# Mutations in an antibody Fv modelled against archaeal ribosomal protein uL23

The binder covered a surface of the archaeal large ribosomal subunit protein uL23 where helices, strands and loops bring hydrophobic side chains together with glutamates and exposed backbone. All structures and binding effects described here were computed, not measured.

Target: MVLKHVLPSEKATLMIDAENKLPFVVDLRANRAEIKREVEIVFETPVKSVRTMISSKGKKKAIIEFEDEGKAKEVGTSLGIL

Starting Fv: VH: QVQLQESGPGLVKPSETLSLTCTVSGFSMKFSGWHWVRQAPGKGLEWLGVIFYLGNAKYNTPFTSRLTISVDTSKNQFSLKLSSVTAADTAVYYCARELNRYSPHWGQGTLVTVSS VL: EIVLTQSPDFQSVTPKEKVTITCRASQSVSKYLHWYQQKPDQSPKLLIKHASTLLSGIPSRFSGSGSGTDFTLTINSLEAEDAATYYCQQTNSLPYTFGQGTKLEIK

In silico complex, binder last:
Amino acid sequence: MVLKHVLPSEKATLMIDAENKLPFVVDLRANRAEIKREVEIVFETPVKSVRTMISSKGKKKAIIEFEDEGKAKEVGTSLGIL
Amino acid sequence: QVQLQESGPGLVKPSETLSLTCTVSGFSMKFSGWHWVRQAPGKGLEWLGVIFYLGNAKYNTPFTSRLTISVDTSKNQFSLKLSSVTAADTAVYYCARELNRYSPHWGQGTLVTVSS
Amino acid sequence: EIVLTQSPDFQSVTPKEKVTITCRASQSVSKYLHWYQQKPDQSPKLLIKHASTLLSGIPSRFSGSGSGTDFTLTINSLEAEDAATYYCQQTNSLPYTFGQGTKLEIK
């Protein structure tokens, strides 16, 4: 499983509302295609794009943009971060 | 397949604490809400509360002083403790998994009777 | 708290007839309204999520419609196995709430 956990923060809340995006920590070895596939399976919804980055602490982050309008808010609410 | 199973004592004395555990199998507890719902005999469904994987819980208003929901991710379990029970707390207790703001998976339910 | 009111409370229906059950919310729940079927001594079974999306394995005679405050569950040709109590549930906001139920039985 390449998804590790959601990143709850004030910045994540803004991202959800403004951009329909949700940040996760993912496995260091995961590529964007694997991340997209797992998000689509876990949350049963299409993903528009995935951006990845490595933090200064060596953690891999993924910013998930959902295809359907309002989906990041729906998912974030179900994860208890809103 | 995801399976949820409630367990705990079926009989609890008044004023004591009702304690139940839901064991989750076939699925990670990540990325879901973990709910308790109850149904008194012959009555409708009553939502009690939820815990999320990160350990934050939310409770229905009448229960905020008596109800605690907790999660143990190492055991793939979440639990309910309801203190100071009365006969009004006699019900079938269900655990359920929420995904994307709907709940496709429910346990079988366990009857808890509060009686002297 | 969002109150869900179902109508009717009880209905006795002849097989093969169309059945309509309504659920009205005290304030908007957007699409976050779900329908459950519960038979005696069983846990609730989710039939329809998000107002109108049928769950896998649920017969196509079941359908849901509505958004906001007014929602409908329809059984287009009732079968004997459909005798049960039906509940609506909202998940728009906490606390989550259920309707009072509609008991459906066969004449």
């Amino acid at each position: 499983m390449v998804l590790k956990h959601v990143l709850p923060s004030e910045k994540a809340t803004l991202m959800i509302d403004a951009e329909n995006k949700l940040p996760f920590v993912v496995d260091l070895r995961a590529n964007r295609a694997e991340i997209k596939r797992e998000v689509e399976i876990v949350f049963e919804t299409p993903v528009k794009s995935v951006r990845t980055m490595i933090s200064s602490k060596g953690k891999k982050k993924a910013i998930i943009e959902f295809e359907d309008e309002g989906k990041a808010k729906e998912v974030g609410t179900s994860l208890g971060i809103l | 397949q995801v399976q949820l199973q409630e367990s705990g004592p079926g009989l609890v004395k008044p004023s004591e604490t009702l304690s139940l555990t839901c064991t989750v199998s076939g699925f990670s507890m990540k990325f879901s809400g973990w709910h308790w719902v109850r149904q008194a005999p012959g009555k409708g469904l009553e939502w009690l509360g939820v815990i999320f994987y990160l350990g934050n819980a939310k409770y229905n208003t009448p229960f905020t002083s008596r109800l605690t929901i907790s999660v143990d991710t190492s055991k793939n379990q979440f639990s309910l403790k309801l203190s100071s029970v009365t006969a009004a707390d006699t019900a079938v207790y269900y655990c359920a998994r929420e995904l994307n703001r709907y709940s496709p998976h429910w346990g079988q339910g366990t009857l808890v009777t509060v009686s002297s | 708290e969002i109150v869900l009111t179902q109508s009717p409370d009880f209905q006795s229906v002849t097989p093969k007839e169309k059945v309509t059950i309504t659920c009205r919310a005290s304030q908007s729940v957007s699409k976050y309204l779900h329908w459950y079927q519960q038979k005696p001594d069983q846990s609730p079974k989710l039939l329809i999520k998000h107002a109108s999306t049928l769950l896998s394995g649920i017969p196509s005679r079941f359908s849901g419609s509505g958004s906001g405050t007014d929602f409908t569950l329809t059984i287009n040709s009732l079968e004997a196995e459909d005798a049960a109590t039906y509940y609506c549930q909202q998940t728009n906001s906490l606390p989550y709430t259920f309707g009072q139920g509609t008991k459906l039985e066969i004449k």

Binder residues carry the prefix H: (heavy chain) or L: (light chain), and target residues carry none. Numbering is sequential along each chain and follows no antibody scheme. Each variant was made from, and compared with, the best design so far.

(1) H:N56I+H:E98D+L:Y32L replaced two hydrogen-bonding residues: H:N56 in CDR-H2 bonded to the G80 backbone, and L:Y32 in CDR-L1 bonded to and lay against E74. H:E98 had no stable contact. The variant ranked worse than the starting design and could not be placed reliably. Isoleucine and leucine side chains cannot form hydrogen bonds, which may have contributed.

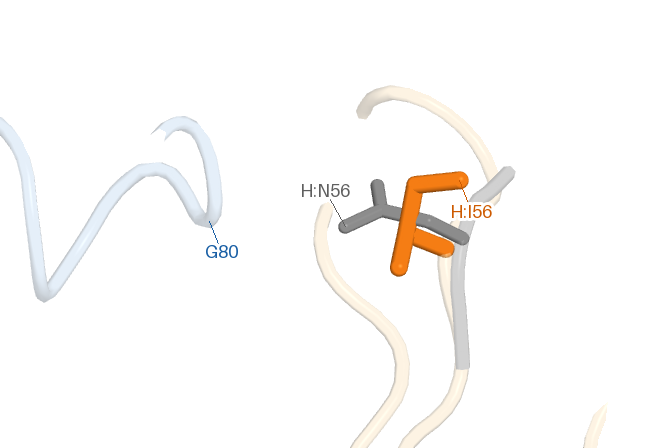
H:N56I near G80, overlaid on the earlier pose, with the old side chain gray, the new one orange and the target blue. Only one of the repeated predictions is pictured each time, with dashes for its possible hydrogen bonds; the description keeps to bonds found in a majority of the models.

(2) In H:S32D+H:R101N+L:H50L, only H:R101 of CDR-H3 had reached the target, grazing E74, T77 and S78. The combination was computed to be highly unfavorable. No dependable pose emerged, and such light original contacts did not explain the loss.

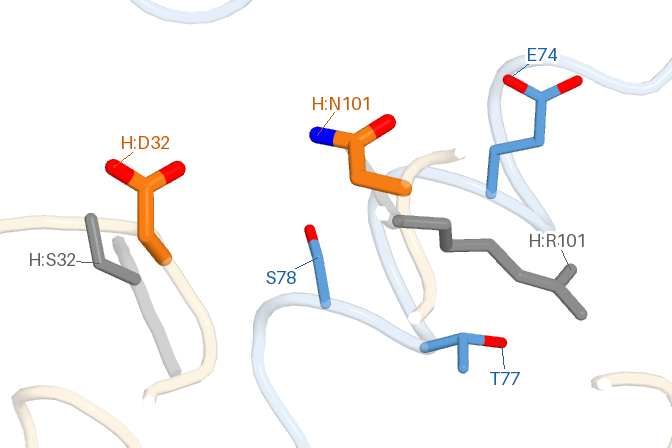
H:R101N and H:S32D with E74, T77 and S78.

(3) H:G33A+H:L54K+H:N100V altered a CDR-H1 glycine without stable contacts, a leucine resting on P8 and an asparagine resting on F43. It ranked far worse, and its placement was uncertain. Putting a charge at the nonpolar P8 contact was one possible cause.

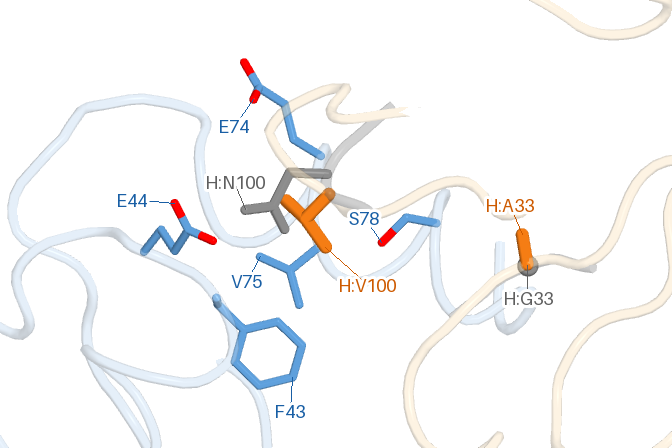
H:N100V and H:G33A with F43, E44, E74, V75 and S78.

(4) H:F31Y+H:L99H+H:Y102R changed the CDR-H1 phenylalanine nestled among M1, L3, H5, F24, V42, F43 and L79. H:Y102 had hydrogen-bonded to E44, while H:L99 had no consistent partner. The modelled interface deteriorated sharply, leaving no reliable pose. The largely hydrophobic pocket may have accommodated a hydroxyl poorly, although that mutation was not isolated.

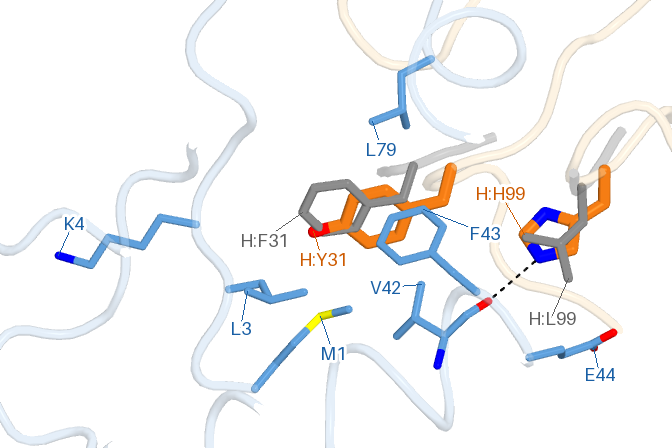
H:F31Y and H:L99H with M1, L3, V42, F43, E44 and L79.

(5) H:F52G+H:N100P+H:R101M removed a CDR-H2 ring lying across S78, L79 and G80, and changed the CDR-H3 residues that met F43 and grazed E74, T77 and S78. The variant ranked better and was carried forward. In a shifted pose, H:G52 only brushed L79, H:P100 lay against F43, and H:M101 skimmed F43, E44, K71 and E74. H:G33 and H:N56 gained hydrogen bonds to the S78 and L79 backbones, respectively, and H:L54 reached H5. H:F31 lost L79, and L:K49 lost its salt bridge to E44. Removing the ring may have let the backbones approach, while proline may have stiffened CDR-H3.

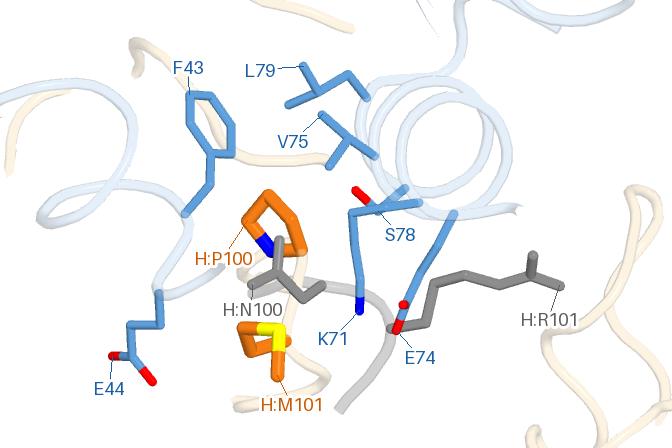
H:N100P and H:R101M with F43, E44, K71, E74 and S78.

(6) H:K30R+H:G33S+H:N56Q changed residues that hydrogen-bonded to target backbone: H:K30 to K4, H:G33 to S78, and H:N56 to L79 and G80. The variant was expected to be a much weaker binder and had no well-defined pose. Enlarging all three residues together may have upset the spacing of those bonds in this background.

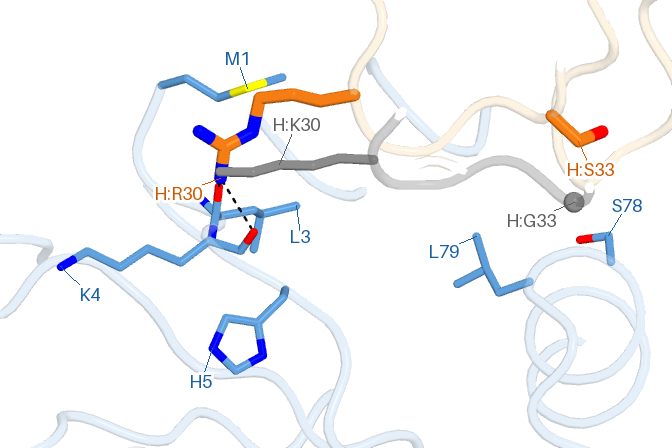
H:K30R and H:G33S with L3, K4, H5, S78 and L79.

(7) H:K30S+H:N56Q+H:M101R again altered the partners of K4, L79 and G80, and restored arginine in place of the loosely engaged methionine. It ranked worse. H:R101 lay against E44 and formed a salt bridge with it, but H:S30 lost K4, H:Q56 merely brushed G80 and I81, and H:L54 left P8. The new charge pair apparently did not compensate for these losses.

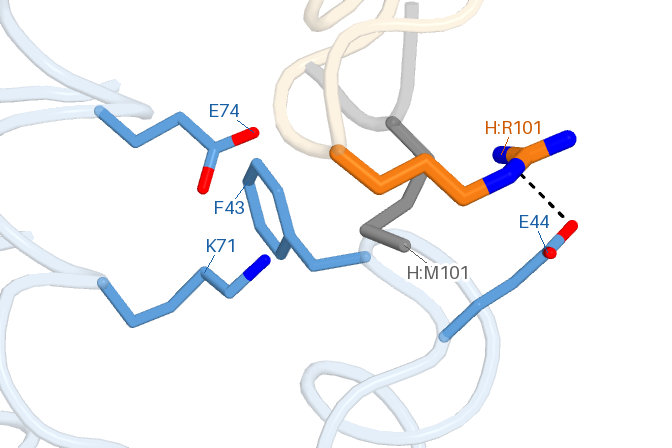
H:M101R with F43, E44, K71 and E74.

(8) H:K30W+H:F31L+H:P100D replaced the lysine bonded to K4, the ring in the hydrophobic pocket and the proline against F43. It was computed to be strongly unfavorable, and its contacts could not be assigned. Leucine may have underfilled the pocket, and aspartate may have been a poor neighbor for F43.

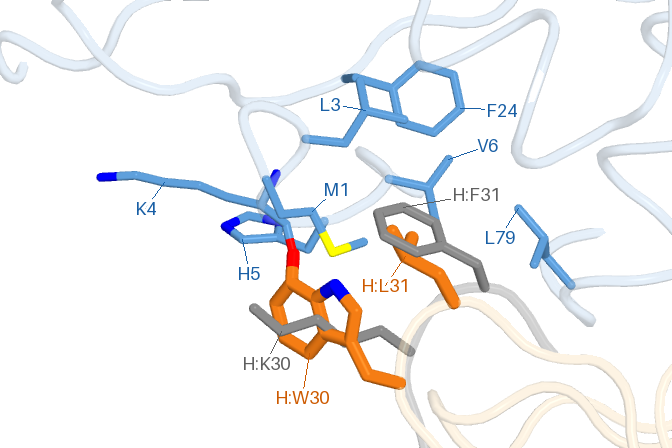
H:F31L and H:K30W with M1, L3, K4, H5 and F24.

(9) H:Y53K+L:Y32F+L:T91R removed the tyrosine hydroxyl beside E74 and placed positive charges where H:Y53 had grazed H5 and L:T91 had grazed T77. The variant ranked far worse, with no trustworthy pose. Loss of the hydrogen bond to E74 or a poor fit of the long charged side chains could have been responsible.

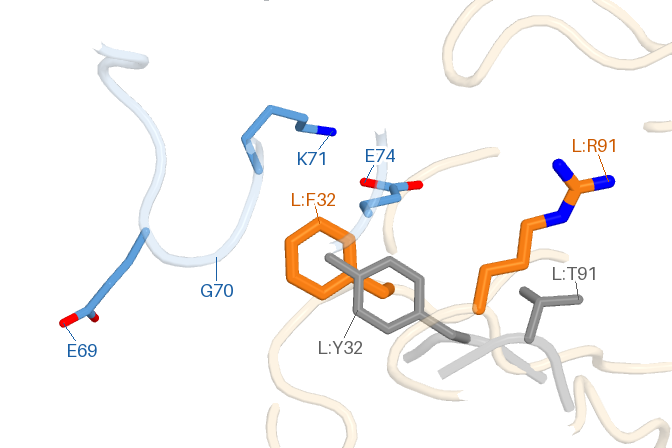
L:Y32F and L:T91R with E69, G70, K71 and E74.

(10) H:S32P+H:G33R+L:Y32F changed a serine lightly touching S78 and L79, the glycine bonded to S78 and the tyrosine bonded to E74. The modelled interface deteriorated. The binder moved, leaving H:P32 without stable contact and H:R33 skimming T77 through G80. L:F32 stayed against E74 without a hydrogen bond. H:F31 gained L79 but lost M1 and F24, and H:L54 left P8. These losses probably outweighed a new bond from H:Y53 to the V6 backbone and a salt bridge between L:K31 and E74.

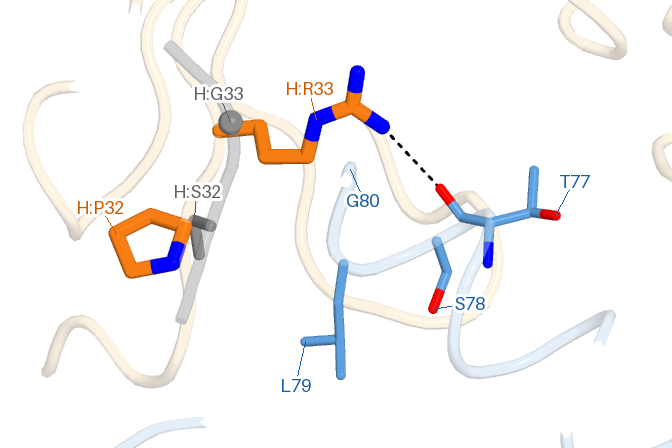
H:G33R and H:S32P with T77, S78, L79 and G80, the old binder overlaid on the new pose.

(11) H:K30L+H:P100N+H:M101R replaced the lysine bonded to K4 and reverted the two CDR-H3 residues beside F43. A much weaker binder was expected, and no pose was dependable. Leucine's side chain could not donate a bond to K4, and the reversions may have undone part of the gain in variant 5.

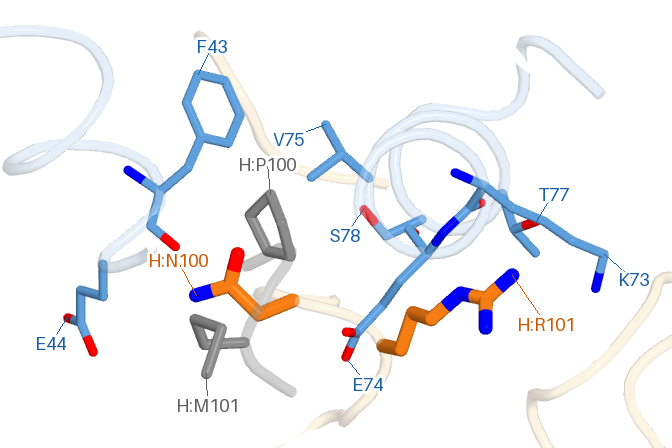
H:P100N and H:M101R with F43, E44, E74, T77 and S78, overlaid on the earlier pose.

(12) H:N56Q+H:S103I lengthened the amide bonded to L79 and G80 and changed a CDR-H3 serine lacking stable contacts. The variant ranked about the same and was not retained. Neither new residue engaged the target steadily. In a shifted pose, H:G33 lost S78 and H:L54 lost H5 and P8, while H:F31 reached L79, H:L99 reached E44 and H:P100 reached E74. Gains and losses seemingly balanced.

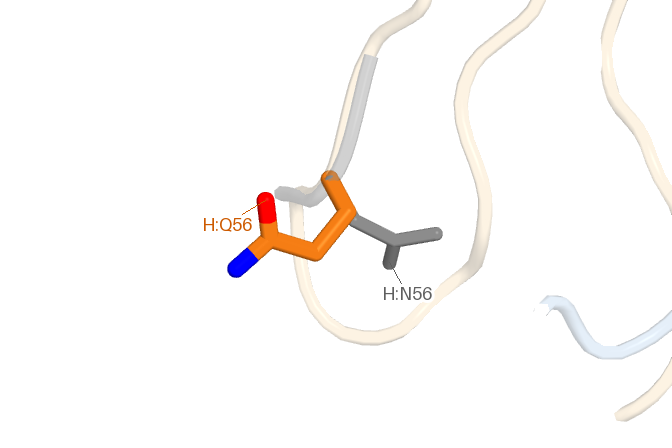
H:N56Q, with the old binder overlaid on the new pose and no target residue near enough to be drawn.

(13) H:K30R+H:A57T+H:S103I changed the lysine bonded to K4 and two residues without consistent target contacts. The modelled interface improved, and this became the best design so far. H:R30 bonded to the backbones of both L3 and K4, plausibly because arginine offers more donor groups. H:T57 and H:I103 made no stable contact. As the pose shifted, H:F31 and H:Y53 met L79 and H:R97 bonded to the V42 backbone, whereas H:G33, H:L54 and H:N56 lost their contacts. No single mutation could be credited.

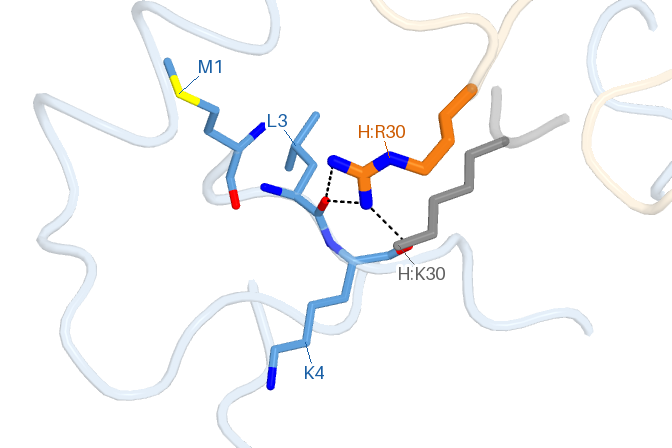
H:K30R with M1, L3 and K4.

(14) H:R30Y+H:L99I replaced the arginine bonded to L3 and K4 and the leucine resting on E44. The pair was computed to be highly unfavorable. H:Y30 lay against M1 and H:I99 against F43 and E44, while H:F31 gained K4 and H:P100 gained S78. The added packing probably could not replace the hydrogen bonds from H:R30.

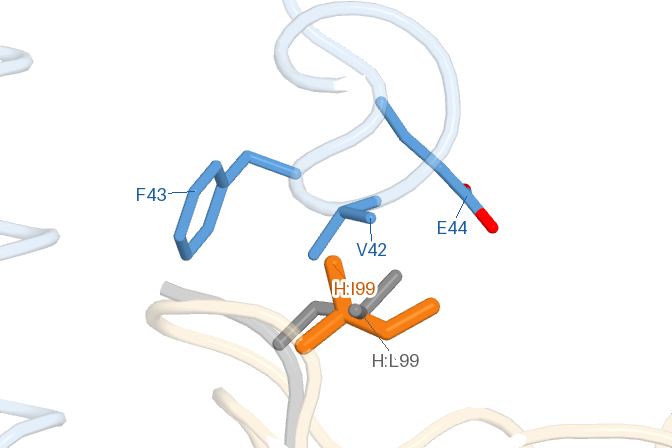
H:L99I with V42, F43 and E44.

(15) H:G33S+H:N56Q changed two residues that no longer held the target steadily. The variant was expected to be a stronger binder and was kept. H:S33 hydrogen-bonded to the S78 backbone and H:Q56 to the L79 backbone. H:Y53 gained a bond to the V6 backbone, H:E98 gained one to S78, and H:F31 exchanged L79 for V6. The longer side chains probably spanned gaps opened by the shift in variant 13, which would explain why earlier variants carrying them had not improved.

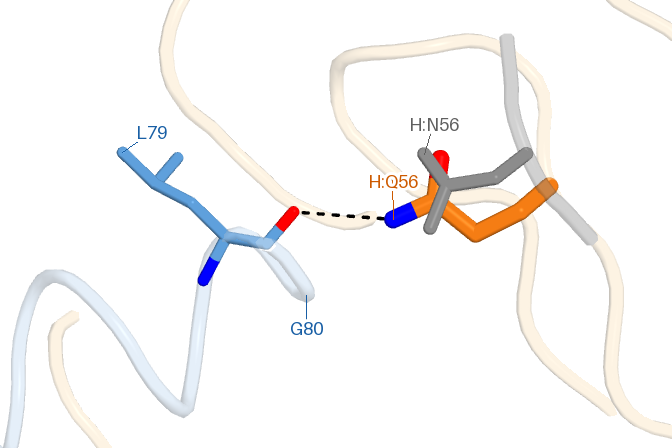
H:N56Q with L79 and G80.

Variant 15 was the best overall, ranking far better than the start with a confidently predicted interface. It carried H:K30R+H:G33S+H:F52G+H:N56Q+H:A57T+H:N100P+H:R101M+H:S103I. Only H:A57T+H:S103I separated it from the poorly ranked variant 6, so that pair mattered in a way that direct contacts did not explain.

Final Fv: VH: QVQLQESGPGLVKPSETLSLTCTVSGFSMRFSSWHWVRQAPGKGLEWLGVIGYLGQTKYNTPFTSRLTISVDTSKNQFSLKLSSVTAADTAVYYCARELPMYIPHWGQGTLVTVSS VL: EIVLTQSPDFQSVTPKEKVTITCRASQSVSKYLHWYQQKPDQSPKLLIKHASTLLSGIPSRFSGSGSGTDFTLTINSLEAEDAATYYCQQTNSLPYTFGQGTKLEIK

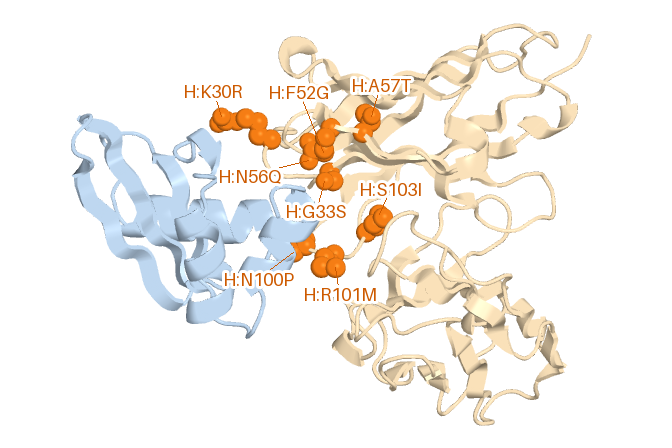
The final complex, with the target pale blue, the binder pale orange and side chains differing from the start as orange spheres.

The predictions favored a hydrophobic anchor surrounded by hydrogen bonds to target backbone. H:F31 filled the pocket lined by L3, F24, V42 and F43. Around it, the preferred side chains were a long donor at H:30 for L3 and K4, a small hydroxyl at H:33 for S78, tyrosine at H:53 for V6 and a long amide at H:56 for L79, with glycine at H:52 perhaps leaving room. Nonpolar H:P100 and H:M101 covered F43, E74, V75 and T77. The glutamates were met by H:R97 at E44 and by L:K31 and L:Y32 at E74. The predictions disfavored variants that replaced H:F31 or L:Y32, or put a short or hydrophobic residue at H:30. Because mutations always came in groups, these preferences remained inferences, and those at H:33 and H:56 depended on the surrounding sequence.